Researcher: A lone isoleucine stands out among the mostly polar residues of this site on a CarD-like/TRCF RNAP-interacting domain-containing protein from Bacillota.

The target sequence is: MFQPGDFVVYGSSGVCRVIQVGALEGKSADPTRQYYTLQPVFESERIYTPVDSGVFMRPAMTKEQAQAFIRQIPSIGEDLCTERNPATLRIHYEASLQSHQCEELVRLIKGIRHKCRETEKKGRKMGQVDQRYRKKAEGLLHGELAIALGIPLDQVERYIQENMEEAG

The starting 82-residue minibinder is: GEAEFDASSDSEFDRLERMVEKALRSMIKNGASDDDIVDKVSEAMEFLARLFGGSPNYFEIRRRLIQRIIRIMRRAEARRAQ

How do they meet?

Modeller: The structures and binding outcomes here are all computed, not measured. On binder helix 2, Asp35 forms a salt bridge with target Arg90, and Val41 rests on that isoleucine, Ile91. On helix 3, Ile66 and Ile70 cover target Ala95 and Thr88. This design is our current lead.

Researcher: Would a variant with D34N, E46S and R62G be preferred over it?

Modeller: No, it is predicted to bind far worse, with no reliable pose. Asp34 lay against target Ala87, while Glu46 had no stable partner. Glycine removes Arg62's hydrogen bond to the target's Ala95 backbone and may loosen helix 3.

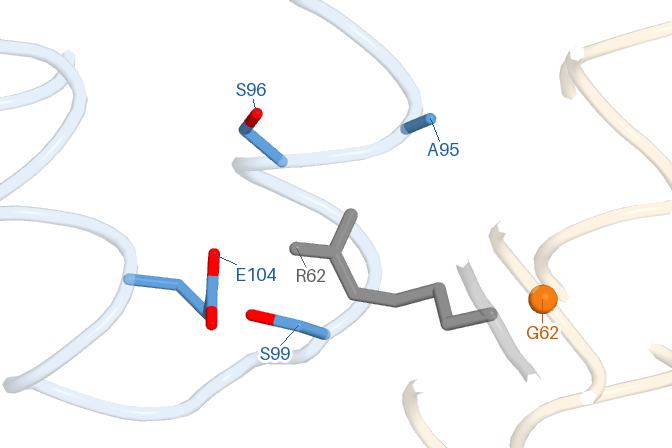
R62G near target Ala95, Ser99 and Glu104, with the old side chain gray, the new orange and target residues blue. These views use one predicted model apiece and draw its polar contacts as dashes; the description keeps to bonds found in a majority of the models.

Researcher: Is binding preserved with R62K and I69K?

Modeller: No, predicted binding falls sharply, and the placement is uncertain. Lysine keeps Arg62's charge but lacks its branched hydrogen-bonding group. Lys69 also puts charge where isoleucine grazed the target's nonpolar Ile91. Either could be responsible.

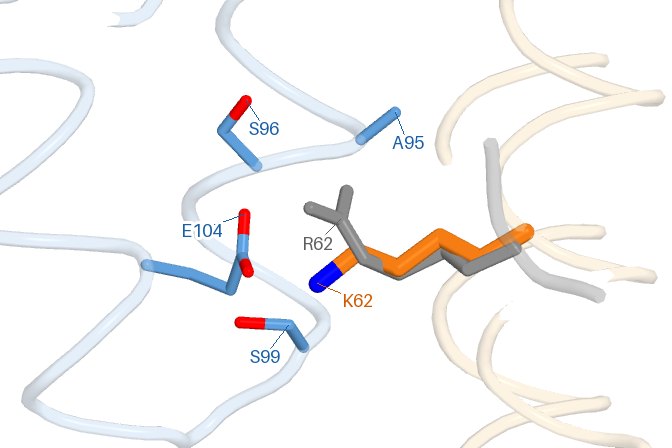
R62K laid onto the earlier pose, near target Ala95, Ser99 and Glu104.

Researcher: Do M45F and F59Y give better affinity?

Modeller: Yes, predicted affinity is far better, and this becomes the current lead. Met45 only brushed target Gln98, whereas phenylalanine spreads over Ile91, Ala95 and Gln98, plausibly burying more nonpolar surface. Position 59 moves from target Gln101 to Glu104, and binder Ser42 gains a hydrogen bond to target Glu94.

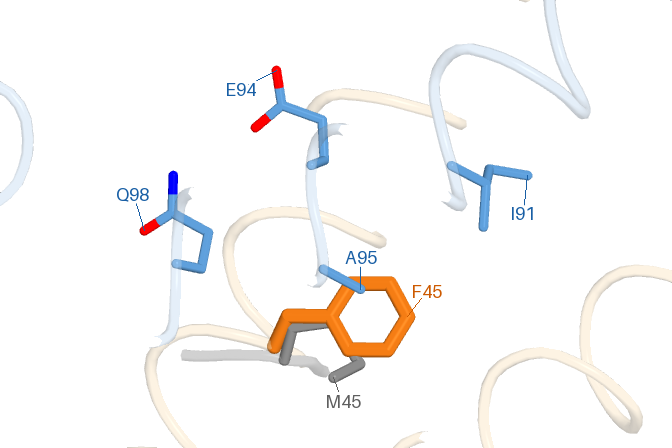
M45F beside target Ile91, Glu94, Ala95 and Gln98.

Researcher: Is the F45D, E77Q variant the better binder?

Modeller: No, it is predicted worse, and the pose shifts. Aspartate gives up the ring's packing and brings negative charge near target Glu94. That probably outweighs Gln77's new hydrogen bond to target Asn85.

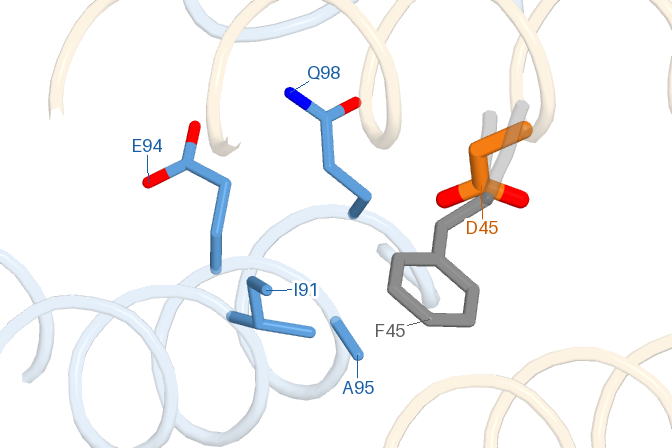
F45D beside target Ile91, Glu94, Ala95 and Gln98.

Researcher: How do V38L, R62Q and I66K affect complex formation?

Modeller: It is predicted to be strongly disfavoured. Leu38 reaches more target residues than valine, and Lys66 pairs with target Asp79 and Glu104. But Gln62 loses arginine's backbone hydrogen bond and Glu104 salt bridge, and the binder shifts, taking Phe45 off target Ile91. New charge pairs apparently cannot compensate.

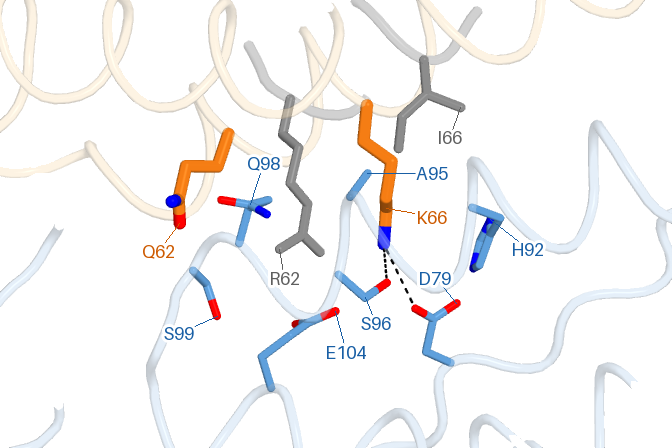
I66K and R62Q near target Asp79, His92, Ala95, Ser99 and Glu104.

Researcher: Do S42E, Y59H and I69Y reduce affinity?

Modeller: Yes, predicted affinity drops steeply, with no dependable pose. Ser42 hydrogen-bonded to target Glu94 and Gln98, so glutamate there may be crowded and repelled. The other mutations disturb packing positions against target Glu104 and Ile91.

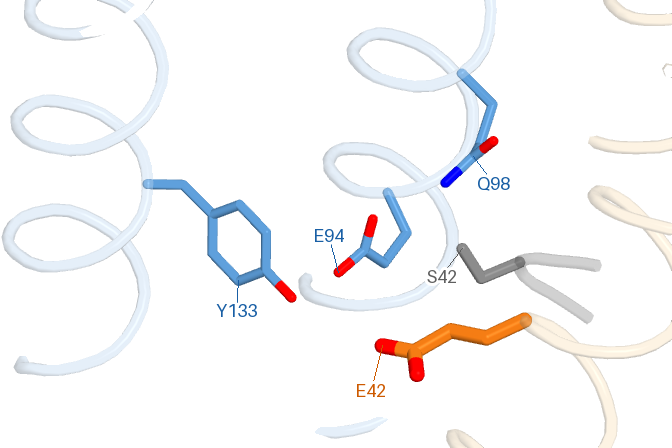
S42E near target Glu94, Gln98 and Tyr133.

Researcher: Would E46S, R50G and R74K be preferred over the current lead?

Modeller: Yes, the variant is predicted to bind better and takes the lead. Ser46 trades glutamate's hydrogen bond to the target's Phe56 backbone for one to His100. Gly50 lets go of target Gly54, and Lys74 drops the Glu83 salt bridge. Phe45 now also packs against target Glu94, so shorter side chains may let helix 2 settle better.

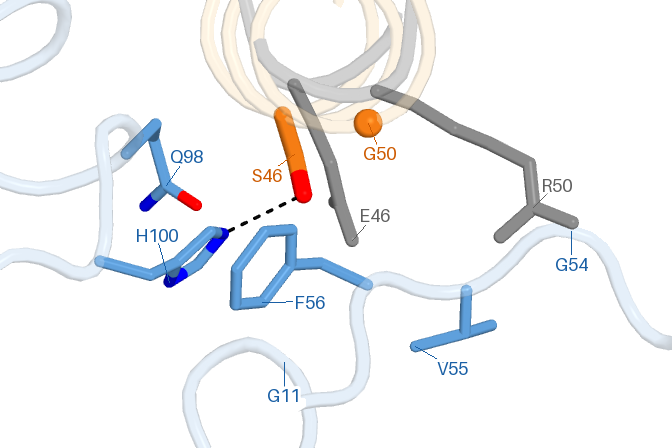
E46S and R50G near target Gly54, Phe56, Gln98 and His100.

Researcher: Is binding preserved with D34A, S42T and I66T?

Modeller: No, the prediction is reduced binding. Position 34 makes little contact either way. Thr42 loses serine's hydrogen bond to target Glu94, and binder Ser46 loses its bond to His100. The smaller, more polar Thr66 gives up most of isoleucine's packing on target His92 and Ala95, a plausible cost.

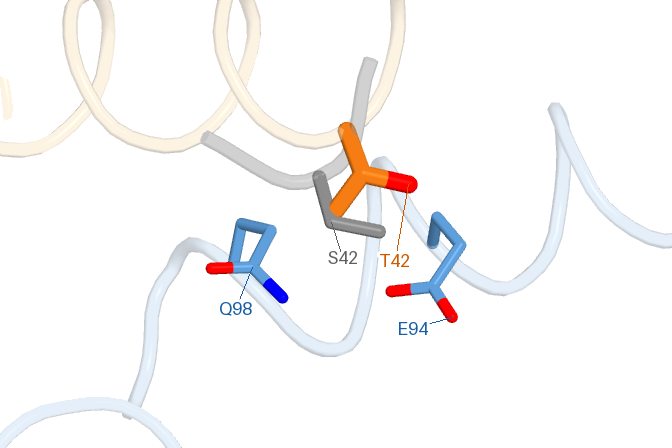
S42T beside target Glu94 and Gln98.

Researcher: Do A49H, G50L and Y59F improve affinity?

Modeller: No, computed affinity is far poorer. Ala49 sat against target Ser99, but the bulkier histidine meets Phe56 instead, and Leu50 finds no lasting partner. Phe59 lacks the hydroxyl that bonded to target Glu104. Phe45 also leaves target Ile91 and Glu94, suggesting a poorer fit along helix 2.

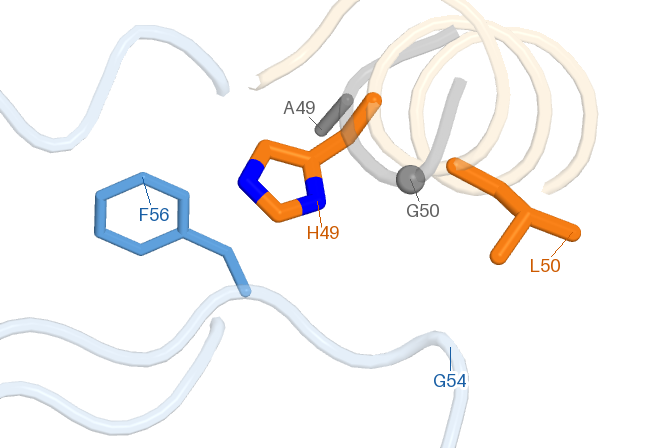
A49H and G50L near target Gly54 and Phe56, with the old binder laid onto the new pose.

Researcher: Is the R62H, E77T variant the better binder?

Modeller: No, it is predicted far worse. His62 bonds to the target backbone at Gln98 and Ser99, but loses arginine's links to Ala95 and Glu104. Thr77 loses a hydrogen bond to target Asn85, and Phe45 slips off Ile91 as the pose shifts. Arginine's reach and charge may help hold the binder in register.

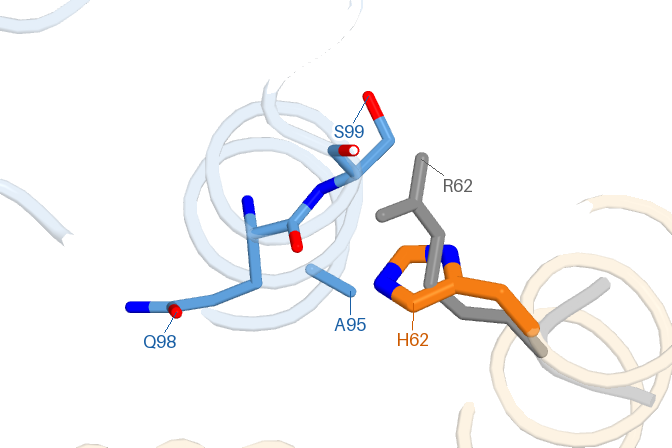
R62H near target Ala95, Gln98 and Ser99, with the old binder laid onto the new pose.

Researcher: What do F47I, I70A and E77D do to complex formation?

Modeller: It is predicted to be disfavoured. Phe47 scarcely met the target, and Asp77 keeps the hydrogen bond to target Asn85. The clearest loss is at position 70, where alanine is too short to cover target Thr88 and His92 as isoleucine did.

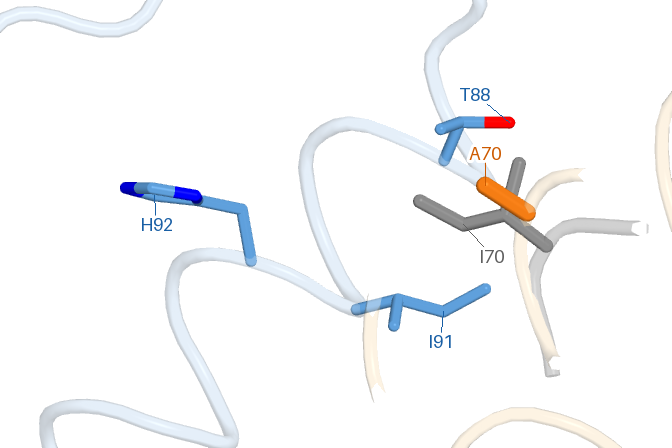
I70A near target Thr88, Ile91 and His92.

Researcher: Do Y59R and I70E reduce affinity?

Modeller: No, predicted affinity is about equal, so the current lead stays. Tyrosine bonded to target Glu104, while Arg59 forms salt bridges with both Asp79 and Glu104, though near the positive Arg107. Glu70 keeps the packing and bonds to target His92, but lies near the negative Glu83. Gains and costs may cancel.

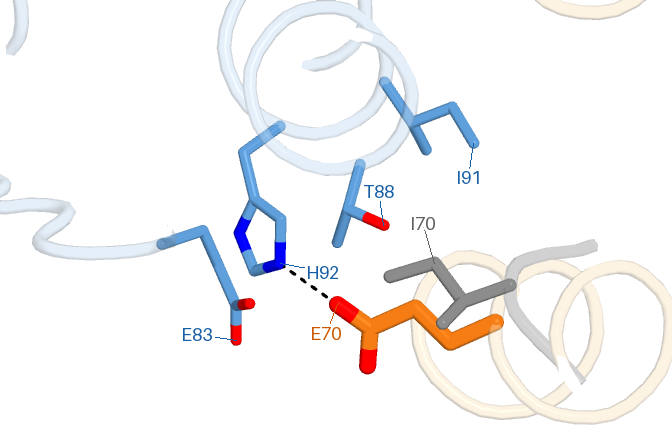
I70E near target Glu83, Thr88 and His92.

Researcher: Would A49P and Q67D be preferred over the current lead?

Modeller: No, the lead is predicted to bind far better. Pro49 leaves target Ser99 for Phe56, and lacking a backbone amide hydrogen, it may distort helix 2. Asp67 loses only a glancing contact with target His92.

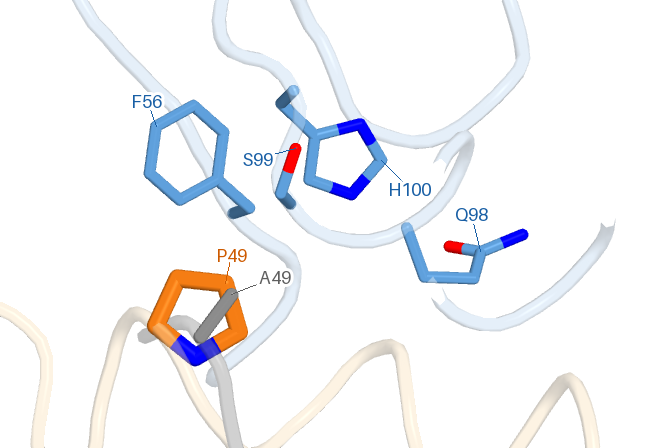
A49P near target Phe56, Gln98, Ser99 and His100.

Researcher: Is binding preserved with D35K, S42H and G50Q?

Modeller: No, predicted binding is greatly reduced, with no trustworthy pose. Lys35 replaces the salt-bridge partner of target Arg90 with a like charge, and histidine may not fit where Ser42 met target Glu94 and Gln98. Gly50 had little contact to lose.

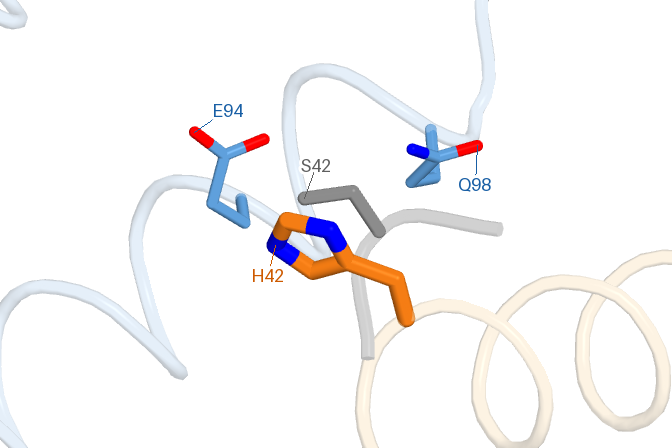
S42H beside target Glu94 and Gln98.

Researcher: Do V41S, S42A and Y59R give better affinity?

Modeller: Yes, predicted affinity is better, making this the current lead. Arg59 again bridges target Asp79 and Glu104, and Arg62 also reaches Asp79 while losing its backbone hydrogen bond. Ala42 packs against target Glu94 and Gln98, so serine's hydroxyl seems dispensable. Ser41 mostly releases target Ile91, which binder Val38 picks up. No mutation can be credited alone.

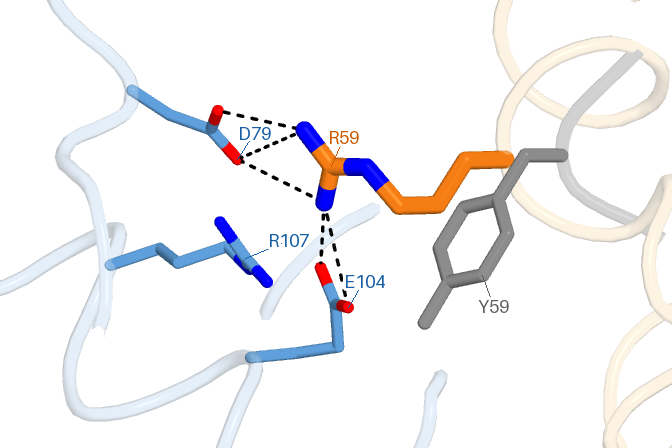
Y59R near target Asp79, Glu104 and Arg107.

Researcher: Is the A42L, E77D variant the better binder?

Modeller: No, it is predicted worse. Leu42 touches target Glu94 and Gln98 just as alanine did, and Asp77 loses only a faint contact with target Asn85. The contacts explain little, though leucine may crowd a tight spot.

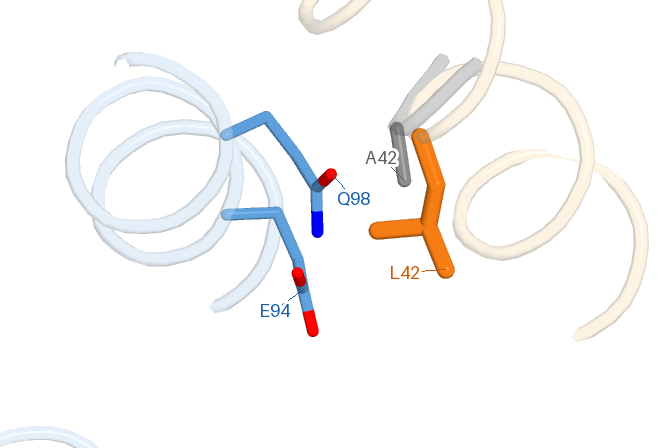
A42L beside target Glu94 and Gln98.

Researcher: How do A42H, R62E and I70T affect complex formation?

Modeller: It is predicted to be strongly disfavoured, with no convincing pose. Glu62 puts negative charge where arginine paired with target Asp79 and Glu104. His42 adds bulk, and Thr70 offers less nonpolar surface to target Thr88 and His92.

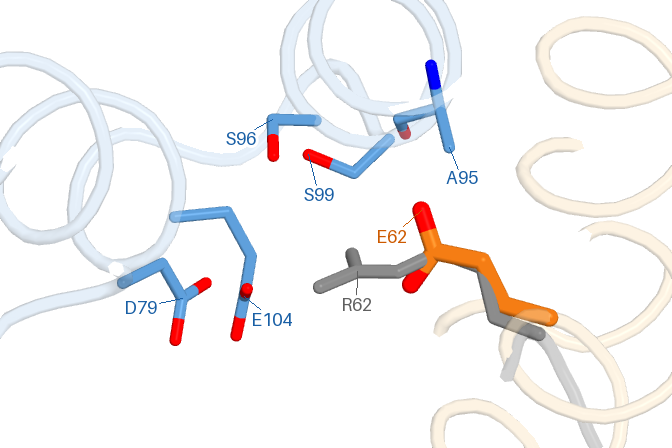
R62E laid onto the earlier pose, near target Asp79, Ala95 and Glu104.

Researcher: Which design is best overall?

Modeller: The one from the V41S, S42A and Y59R step, which also carries M45F, E46S, R50G and R74K. It has a confidently modelled interface and is predicted to bind far better than the start.

Its sequence is: GEAEFDASSDSEFDRLERMVEKALRSMIKNGASDDDIVDKSAEAFSFLAGLFGGSPNYREIRRRLIQRIIRIMKRAEARRAQ

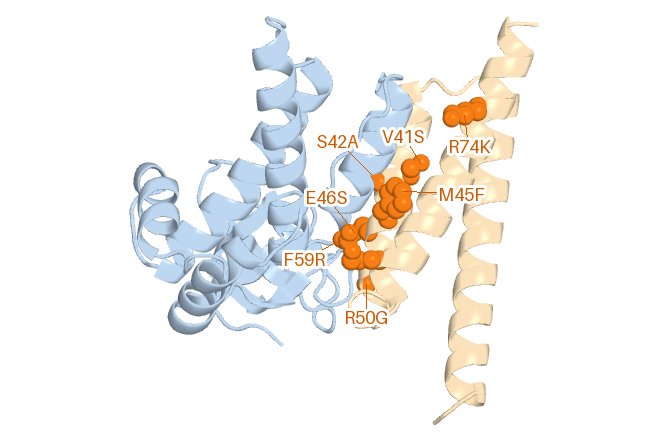
The final complex, target pale blue and binder pale orange, with side chains that differ from the start as orange spheres.

Researcher: What does this target want from a binder?

Modeller: Mutations came in groups, so individual preferences are inferences. The predictions favour nonpolar cover along the target helix from Ala87 to Ala95, supplied by the binder's Phe45 ring with Val38, Ile66, Ile69, Ile70 and Met73. Around it they favour complementary charges: binder Asp35 for target Arg90, and binder Arg62 for target Asp79 and Glu104, with arginine or tyrosine at 59. Every variant replacing Arg62, even with lysine, fares far worse.

Along binder helix 2 they favour small side chains: alanine or serine at 42, serine at 46, alanine at 49 and glycine at 50. They disfavour bulk at 42 or 49, proline within that helix, reversed charges at 35 or 62, and short replacements at the packing positions 45, 66 and 70.